Side-chain swaps in a nanobody against BolA

The nanobody covers a helical face, a neighbouring strand and nearby loops of BolA, a DNA-binding transcriptional regulator from Alphaproteobacteria. This surface mixes hydrophobic side chains with charged and polar ones. Nothing here is measured: structures and outcomes alike come from computational prediction.

Target sequence: MNESTIYKKLNDYLSPSFLKVVNESDKHANHKGSPGTGNSHFYVEIQSKELTKISRLDGQRKIFKILEKEMKEGIHALSIKIIY

Starting nanobody: EVQLVESGGGLVQPGGSLRLSCAASGFTISNYVMSWVRQAPGKGLEWIGRILLIDIINYNPSLKSLVTISRDNSKNTLYLQMNSLRAEDTATYYCARIPRGDITISYDSFDYDYWGQGTTVTVSS

The two are predicted to dock like this:
Amino acid sequence: MNESTIYKKLNDYLSPSFLKVVNESDKHANHKGSPGTGNSHFYVEIQSKELTKISRLDGQRKIFKILEKEMKEGIHALSIKIIY
Amino acid sequence: EVQLVESGGGLVQPGGSLRLSCAASGFTISNYVMSWVRQAPGKGLEWIGRILLIDIINYNPSLKSLVTISRDNSKNTLYLQMNSLRAEDTATYYCARIPRGDITISYDSFDYDYWGQGTTVTVSS
Repeated sequence: MNESTIYKKLNDYLSPSFLKVVNESDKHANHKGSPGTGNSHFYVEIQSKELTKISRLDGQRKIFKILEKEMKEGIHALSIKIIY
Repeated sequence: EVQLVESGGGLVQPGGSLRLSCAASGFTISNYVMSWVRQAPGKGLEWIGRILLIDIINYNPSLKSLVTISRDNSKNTLYLQMNSLRAEDTATYYCARIPRGDITISYDSFDYDYWGQGTTVTVSS
């Protein structure tokens, strides 16, 4: 999967006022020995009304649930910043 | 104080099974991404798998057929079930906690904020 798949799902489910999805596999050259996939490390920055009404932990759980298939299929690293 | 205490290691025959436990104290285990990692004698660290904040589990593909990770939130305990054990599975097994706020784990990144002392599994006939 790639960043556009993640973007579309988060946008569809959460209707964010701000959403940034970055493939960070190349930007983190200091990561040692990744399994060689170029689409395994992602950074998400997101702001939505729904997320601002719940705790950071519950928001992270919600994002993982929305991306459940992608997390099962091979997202190797996912960094999440929720903007309040 | 945060502590992770692994147990359940020991001597087992090839083809045998073993269940390891990781008892967490000082934090709620379901609020963190947790991993199992092992180190064979004289070798580097090898990632076994992780369990997310929701009950999604990812495994090292080379070990997926041998292991099952589970979590019992009422006991604040993480488990590793190992089956069909081979001599090459001889190692010290650790559980480890990923820092909250940045949920980033790779197979080759062992940036955990807390580790257990490990429990040793020896597979020998």

Numbering runs sequentially along each chain. Every swap is in the binder, and each mutant is built on and compared with the baseline, the best design so far.

1. Problem: Could swapping asparagine 31 to isoleucine, isoleucine 56 to tyrosine and aspartate 108 to tyrosine cost the binder some grip? Solution: Yes, the predicted grip loosens greatly. Binder Asn31 hydrogen-bonds to target Arg61, which isoleucine's side chain cannot do, and binder Ile56 lies against target Glu68 and Lys72, where tyrosine may be too bulky. The mutant has no reliable pose to confirm either explanation.

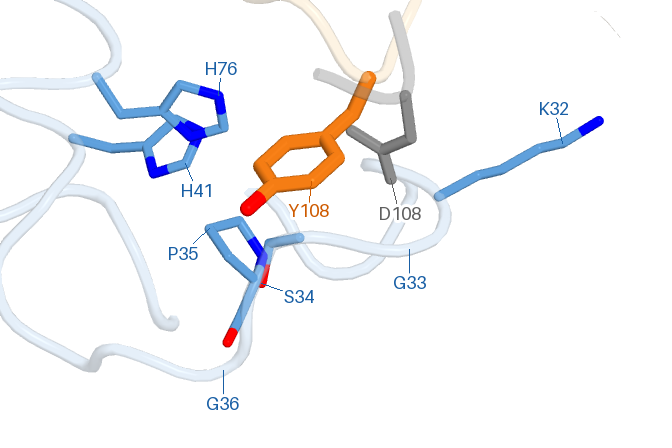
Aspartate 108 (gray) to tyrosine (orange), overlaid on the baseline pose, with target residues including Lys32, Ser34 and His76 in blue. Here and below, any dashes link polar atoms that lie close in one sampled model; only those that persist from model to model count as bonds in the text.

2. Problem: Does changing aspartate 102 to glutamine and threonine 104 to glycine reduce binding? Solution: Yes, it reduces predicted binding. Binder Asp102 has no stable contact, but Thr104 hydrogen-bonds to target Ser79. Glycine removes the hydroxyl and may loosen CDR3, although the mutant's placement is uncertain.

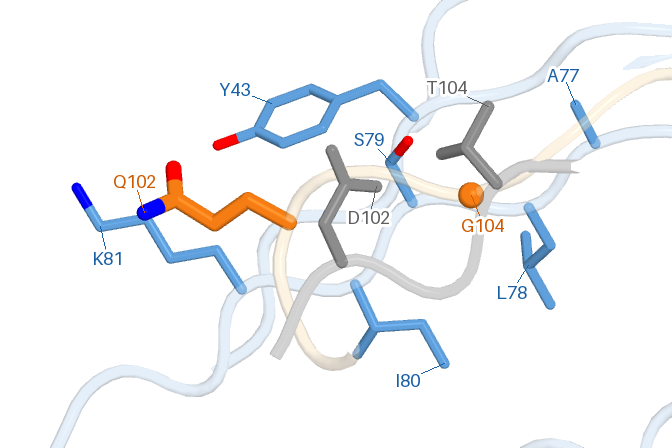
Aspartate 102 to glutamine and threonine 104 to glycine, with target Leu78, Ser79 and Ile80.

3. Problem: Describe the change in predicted affinity from arginine 50 to valine with isoleucine 103 to valine. Solution: Predicted affinity falls. Binder Val50 cannot replace arginine's hydrogen bonds to the backbone of target Ile75 and His76. Binder residue 103 leaves target Gln60 and Phe64 and only grazes Ser79 and Ile80. Either loss could be responsible.

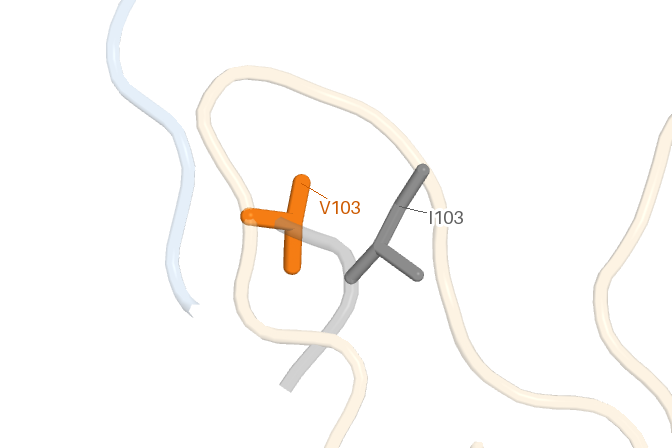
Isoleucine 103 to valine, with the baseline overlaid on the mutant's pose.

4. Problem: Should asparagine 31 to tryptophan with isoleucine 54 to glutamate be avoided? Solution: Yes, modelled binding drops. No dependable pose emerges, but binder Ile54 normally rests on target Arg61, Phe64 and Lys65, and a carboxylate may suit the aromatic ring poorly. Tryptophan also gives up the amide that bonds to target Arg61.

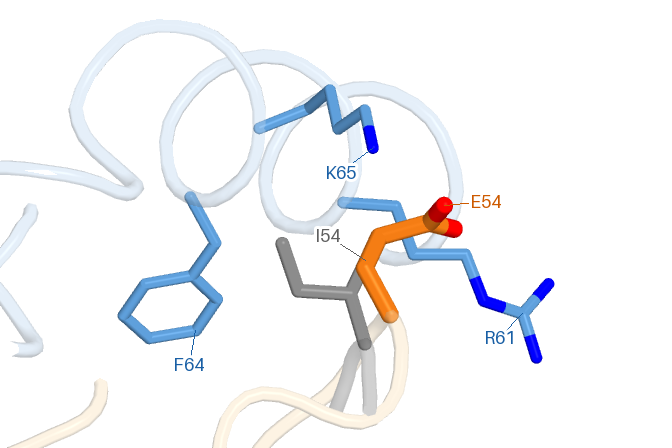
Isoleucine 54 to glutamate, with target Arg61, Phe64 and Lys65.

5. Problem: How would leucine 53 to lysine and aspartate 102 to threonine change the interaction? Solution: They are predicted to weaken it greatly. Binder Leu53, in CDR2, sits against target Leu57, Arg61 and Phe64. Lysine would bring positive charge to a largely hydrophobic patch beside an arginine, a plausible penalty, though the mutant cannot be placed with confidence.

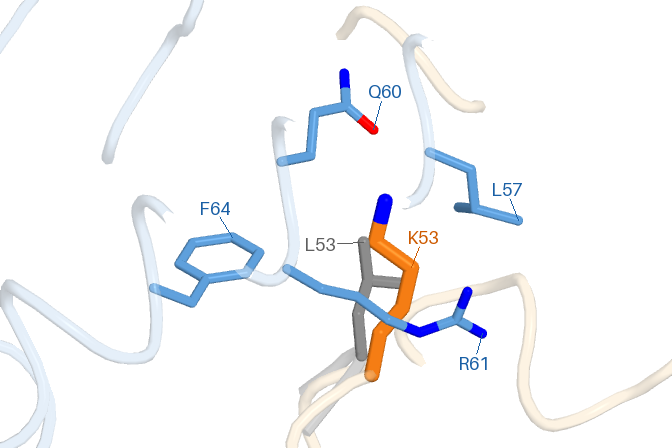
Leucine 53 to lysine, overlaid on the baseline pose, with target Leu57, Arg61 and Phe64.

6. Problem: Could leucine 53 to arginine, glycine 101 to alanine and tyrosine 107 to phenylalanine loosen the binder's hold? Solution: Yes, the computed hold is far weaker. In the baseline, Gly101 brushes target Gln60 and binder Tyr107 leans on target His76. Those swaps are modest, so suspicion falls again on a charge replacing Leu53, with no trustworthy pose to settle it.

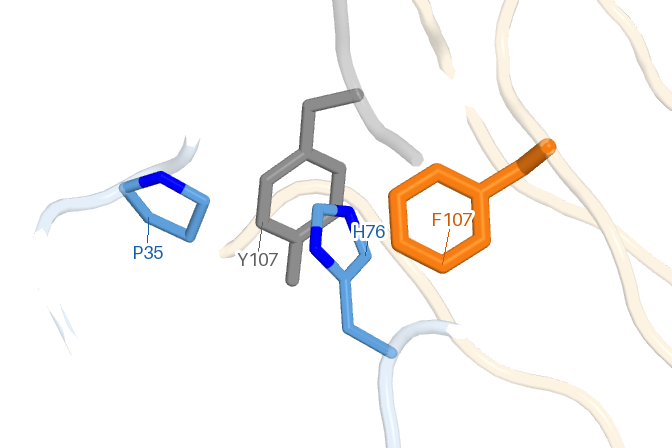
Tyrosine 107 to phenylalanine, overlaid on the baseline pose, with target Pro35 and His76.

7. Problem: Does serine 106 to threonine with aspartate 108 to leucine reduce binding? Solution: Yes, predicted binding declines. Binder Ser106 skims target His76, and binder Asp108 skims target His31, Lys32 and Ser34. Neither replacement keeps a stable contact, but such faint losses explain little.

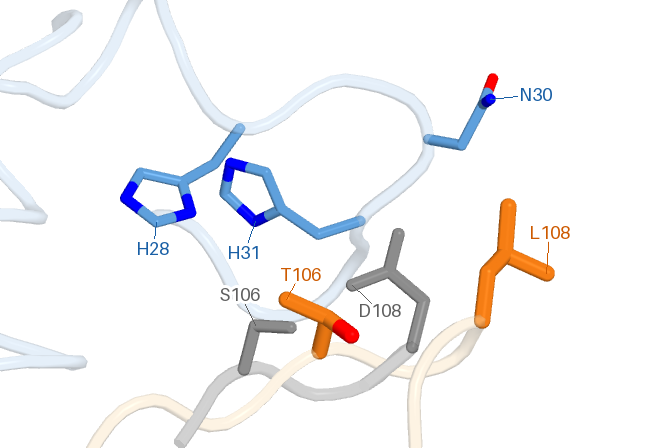
Serine 106 to threonine and aspartate 108 to leucine, with the baseline overlaid on the mutant's pose beside target His28, Asn30 and His31.

8. Problem: Describe how predicted affinity responds to arginine 100 to proline with tyrosine 107 to glutamate. Solution: Predicted affinity rises, and this mutant becomes the baseline. Binder Glu107 keeps tyrosine's packing against target His76 and adds a hydrogen bond, a natural pairing of carboxylate and histidine. Proline gives up arginine's faint contact with target Leu57 and Gln60 but may stiffen CDR3. Either swap could offset binder Arg50's lost bond to the backbone of target Ile75.

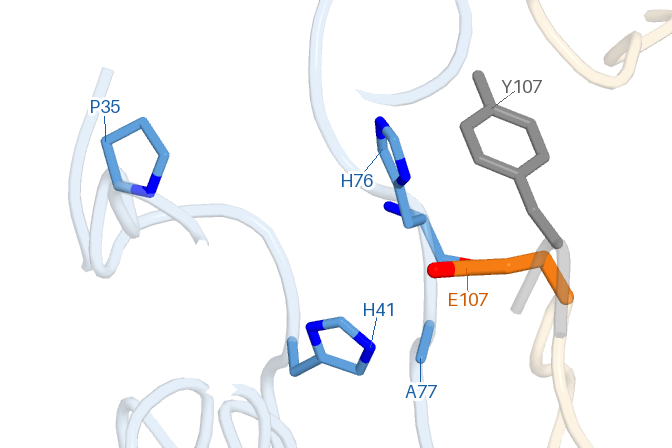
Tyrosine 107 to glutamate, with target Pro35, His41 and His76.

9. Problem: Should the combination of serine 30 to aspartate, isoleucine 54 to valine and glutamate 107 to tyrosine be avoided? Solution: Yes, expected binding drops. Binder residue 30 keeps its backbone bond to target Arg61, but the shorter Val54 no longer reaches target Phe64. Tyrosine trades the hydrogen bond to target His76 for bonds to the backbone of target Gly33 and Ser34. The lost aromatic packing and histidine bond may both matter.

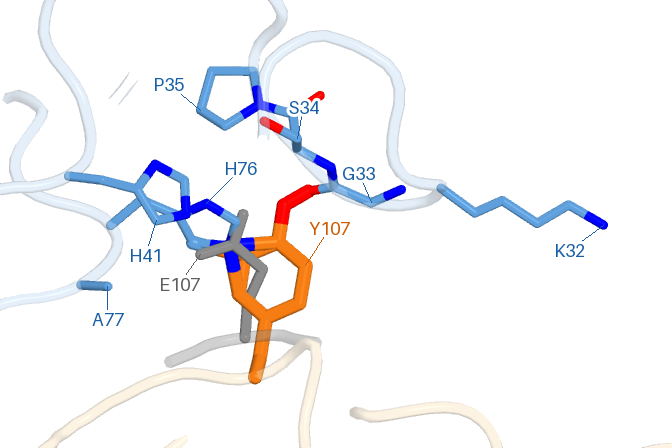
Glutamate 107 to tyrosine, with target Gly33, Ser34 and His76.

10. Problem: How would isoleucine 103 to valine and threonine 104 to isoleucine alter the interaction? Solution: They would weaken it, according to the prediction. Valine keeps contact with target Gln60 and Phe64 and the backbone bond to Ile80, but stops packing against Ile80. Isoleucine lacks threonine's hydroxyl and loses the hydrogen bond to target Ser79. Both could loosen CDR3's fit along the strand.

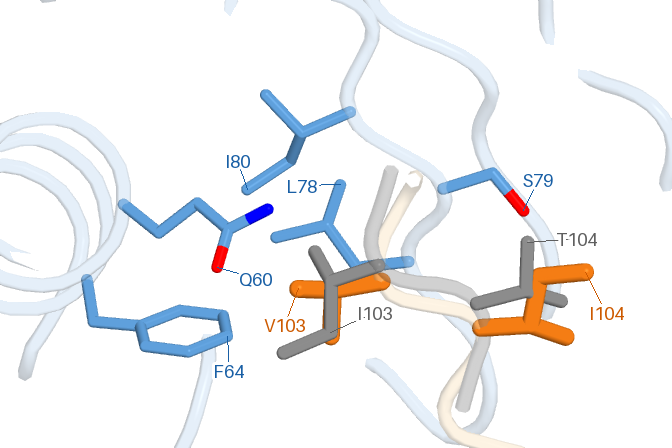
Isoleucine 103 to valine and threonine 104 to isoleucine, with target Phe64, Ser79 and Ile80.

11. Problem: Could isoleucine 56 to valine, glycine 101 to aspartate and glutamate 107 to aspartate cost some grip? Solution: No, the predicted grip tightens, and all three swaps enter the baseline. Valine retains the contacts with target Glu68, Met71 and Lys72. The backbone of binder Asp101 bonds to target Arg56 as well as Gln60. Binder Asp107 keeps glutamate's contacts with target His76 and adds a backbone-to-backbone bond, perhaps because a shorter side chain lets the loop approach. No single swap can claim the gain.

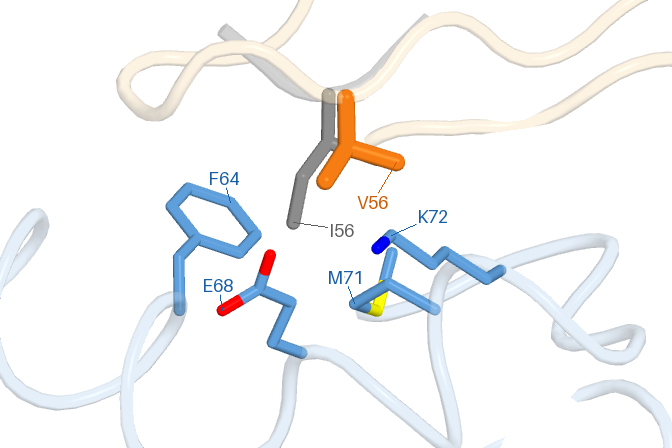
Isoleucine 56 to valine, with target Glu68, Met71 and Lys72.

12. Problem: Does asparagine 31 to tryptophan with leucine 53 to aspartate reduce binding? Solution: Yes, it sharply reduces modelled binding. Tryptophan loses the hydrogen bond to target Arg61 and only grazes Leu57 and Gln60. Aspartate hydrogen-bonds to target Gln60 but abandons Leu57, suggesting that a polar contact is poor compensation for hydrophobic cover.

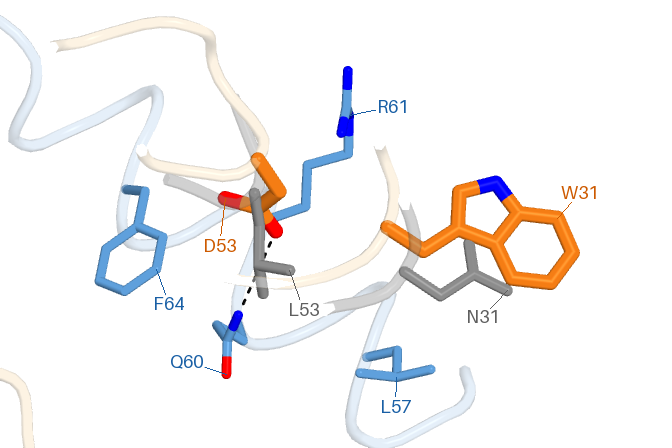
Asparagine 31 to tryptophan and leucine 53 to aspartate, with target Leu57, Gln60 and Arg61.

13. Problem: Describe the effect on predicted affinity of asparagine 31 to valine with aspartate 101 to leucine. Solution: Predicted affinity falls steeply. Valine touches target Leu57 and Arg61 without asparagine's hydrogen bond. Leucine rests against target Arg56, but the backbone bonds to Arg56 and Gln60 disappear. Packing alone apparently cannot replace these polar links.

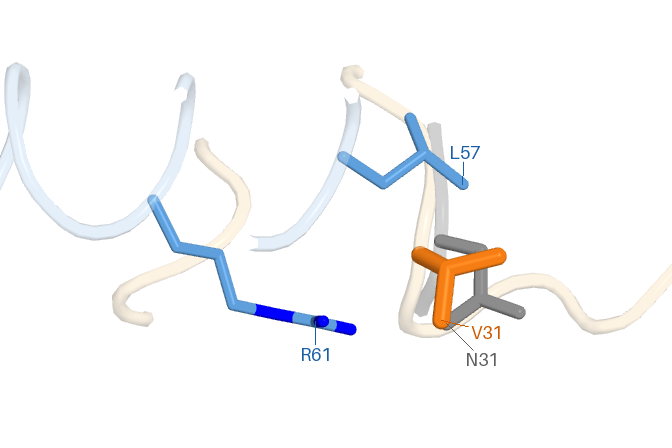
Asparagine 31 to valine, with target Leu57 and Arg61.

14. Problem: Should aspartate 102 to arginine with aspartate 108 to proline be avoided? Solution: Yes, computed binding drops greatly. In this baseline, Asp102 forms a salt bridge with target Arg56 and touches target Lys81. Arginine, presumably repelled by both, lies against target Ser79 instead. Proline also loses aspartate's hydrogen bond to target His31.

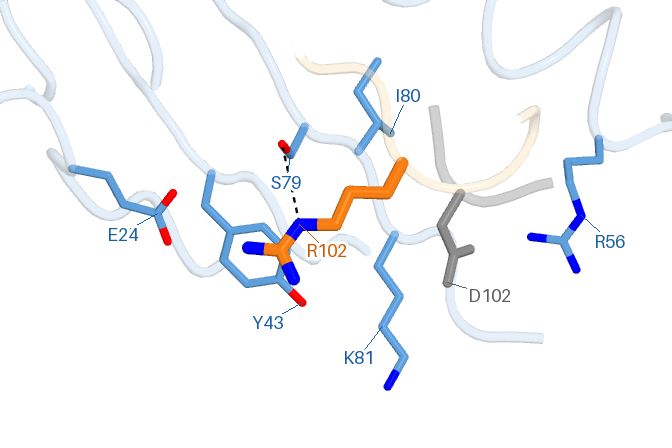
Aspartate 102 to arginine, with target Arg56, Ser79 and Lys81.

15. Problem: How would leucine 53 to proline and valine 56 to alanine change the interaction? Solution: They are expected to weaken it severely. Proline still meets target Phe64 and keeps the backbone bond to Arg61, but loses packing against Leu57, Gln60 and Arg61. Alanine reaches target Lys72 but no longer Glu68 or Met71. Both seem too small to cover the helical face.

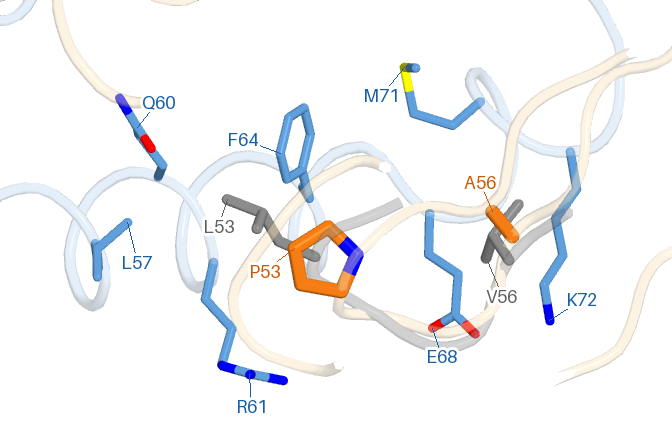
Leucine 53 to proline and valine 56 to alanine, with target Leu57, Phe64, Met71 and Lys72.

16. Problem: Could serine 30 to glutamine with leucine 52 to aspartate cost the binder some grip? Solution: No, the modelled grip tightens, and the mutant becomes the baseline. Glutamine preserves the backbone bond to target Arg61, while binder residue 52 shifts from target Met71 to Phe64. Binder Ile105 now meets target Met71, and binder Ser106 meets target Ala77. This CDR3 packing may help, since aspartate against an aromatic ring does not readily explain the gain.

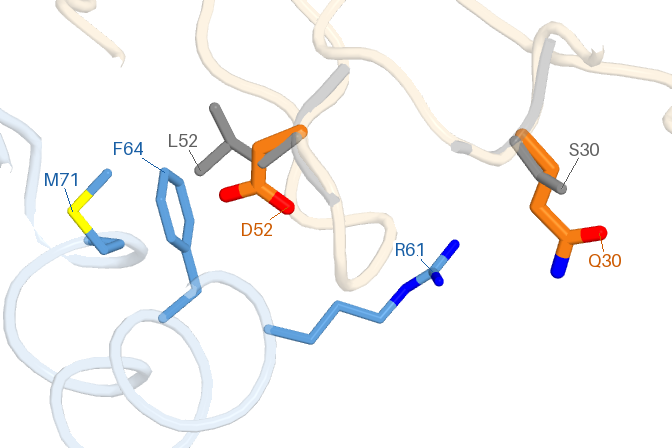
Serine 30 to glutamine and leucine 52 to aspartate, with target Arg61, Phe64 and Met71.

17. Problem: Does isoleucine 54 to arginine with isoleucine 103 to glutamate reduce binding? Solution: Yes, predicted binding is far weaker. Both isoleucines lie against target Phe64, so charged replacements probably disrupt a shared hydrophobic patch. The mutant's pose is too uncertain to show how.

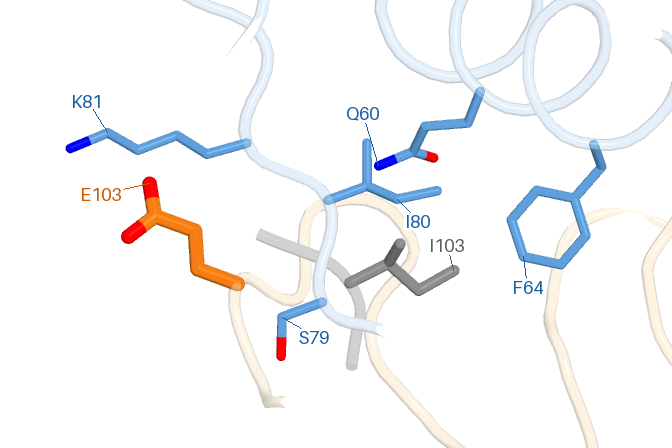
Isoleucine 103 to glutamate, overlaid on the baseline pose, with target Gln60, Phe64 and Ile80.

The best design is mutant 16, with a confidently modelled interface and far better predicted binding than the start. It carries Gln30, Asp52, Val56, Pro100, Asp101 and Asp107.

Final sequence: EVQLVESGGGLVQPGGSLRLSCAASGFTIQNYVMSWVRQAPGKGLEWIGRIDLIDVINYNPSLKSLVTISRDNSKNTLYLQMNSLRAEDTATYYCARIPPDDITISDDSFDYDYWGQGTTVTVSS

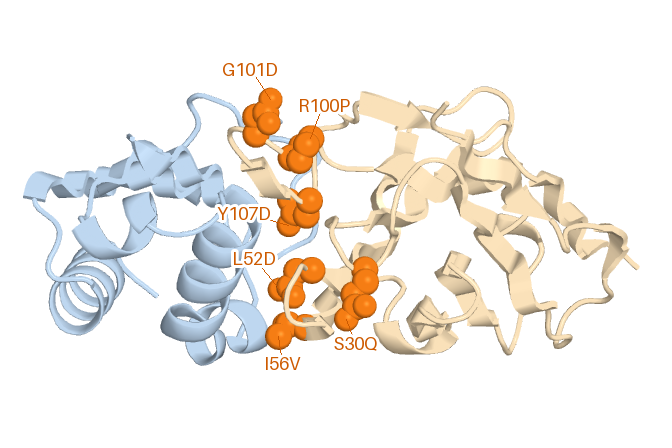
The final complex, with the target pale blue, the binder pale orange and the changed side chains as orange spheres.

On BolA's helical face, the predictions favor aliphatic side chains of sufficient size: binder Leu53 against target Leu57, binder Ile54 and Ile103 against target Phe64, and binder Val56 against target Met71. Beside them, they favor the amide of binder Asn31, bonded to target Arg61.

In CDR3, they favor backbone pairing with target His76, Leu78 and Ile80, a hydroxyl at binder position 104 for target Ser79, aspartates at binder positions 101 and 102 near target Arg56, and a carboxylate at binder position 107 for target His76. They disfavor charge at binder positions 53, 54 and 103, hydrophobic replacements at 31, and arginine at 102. Because every mutant combines swaps, each of these preferences remains an inference.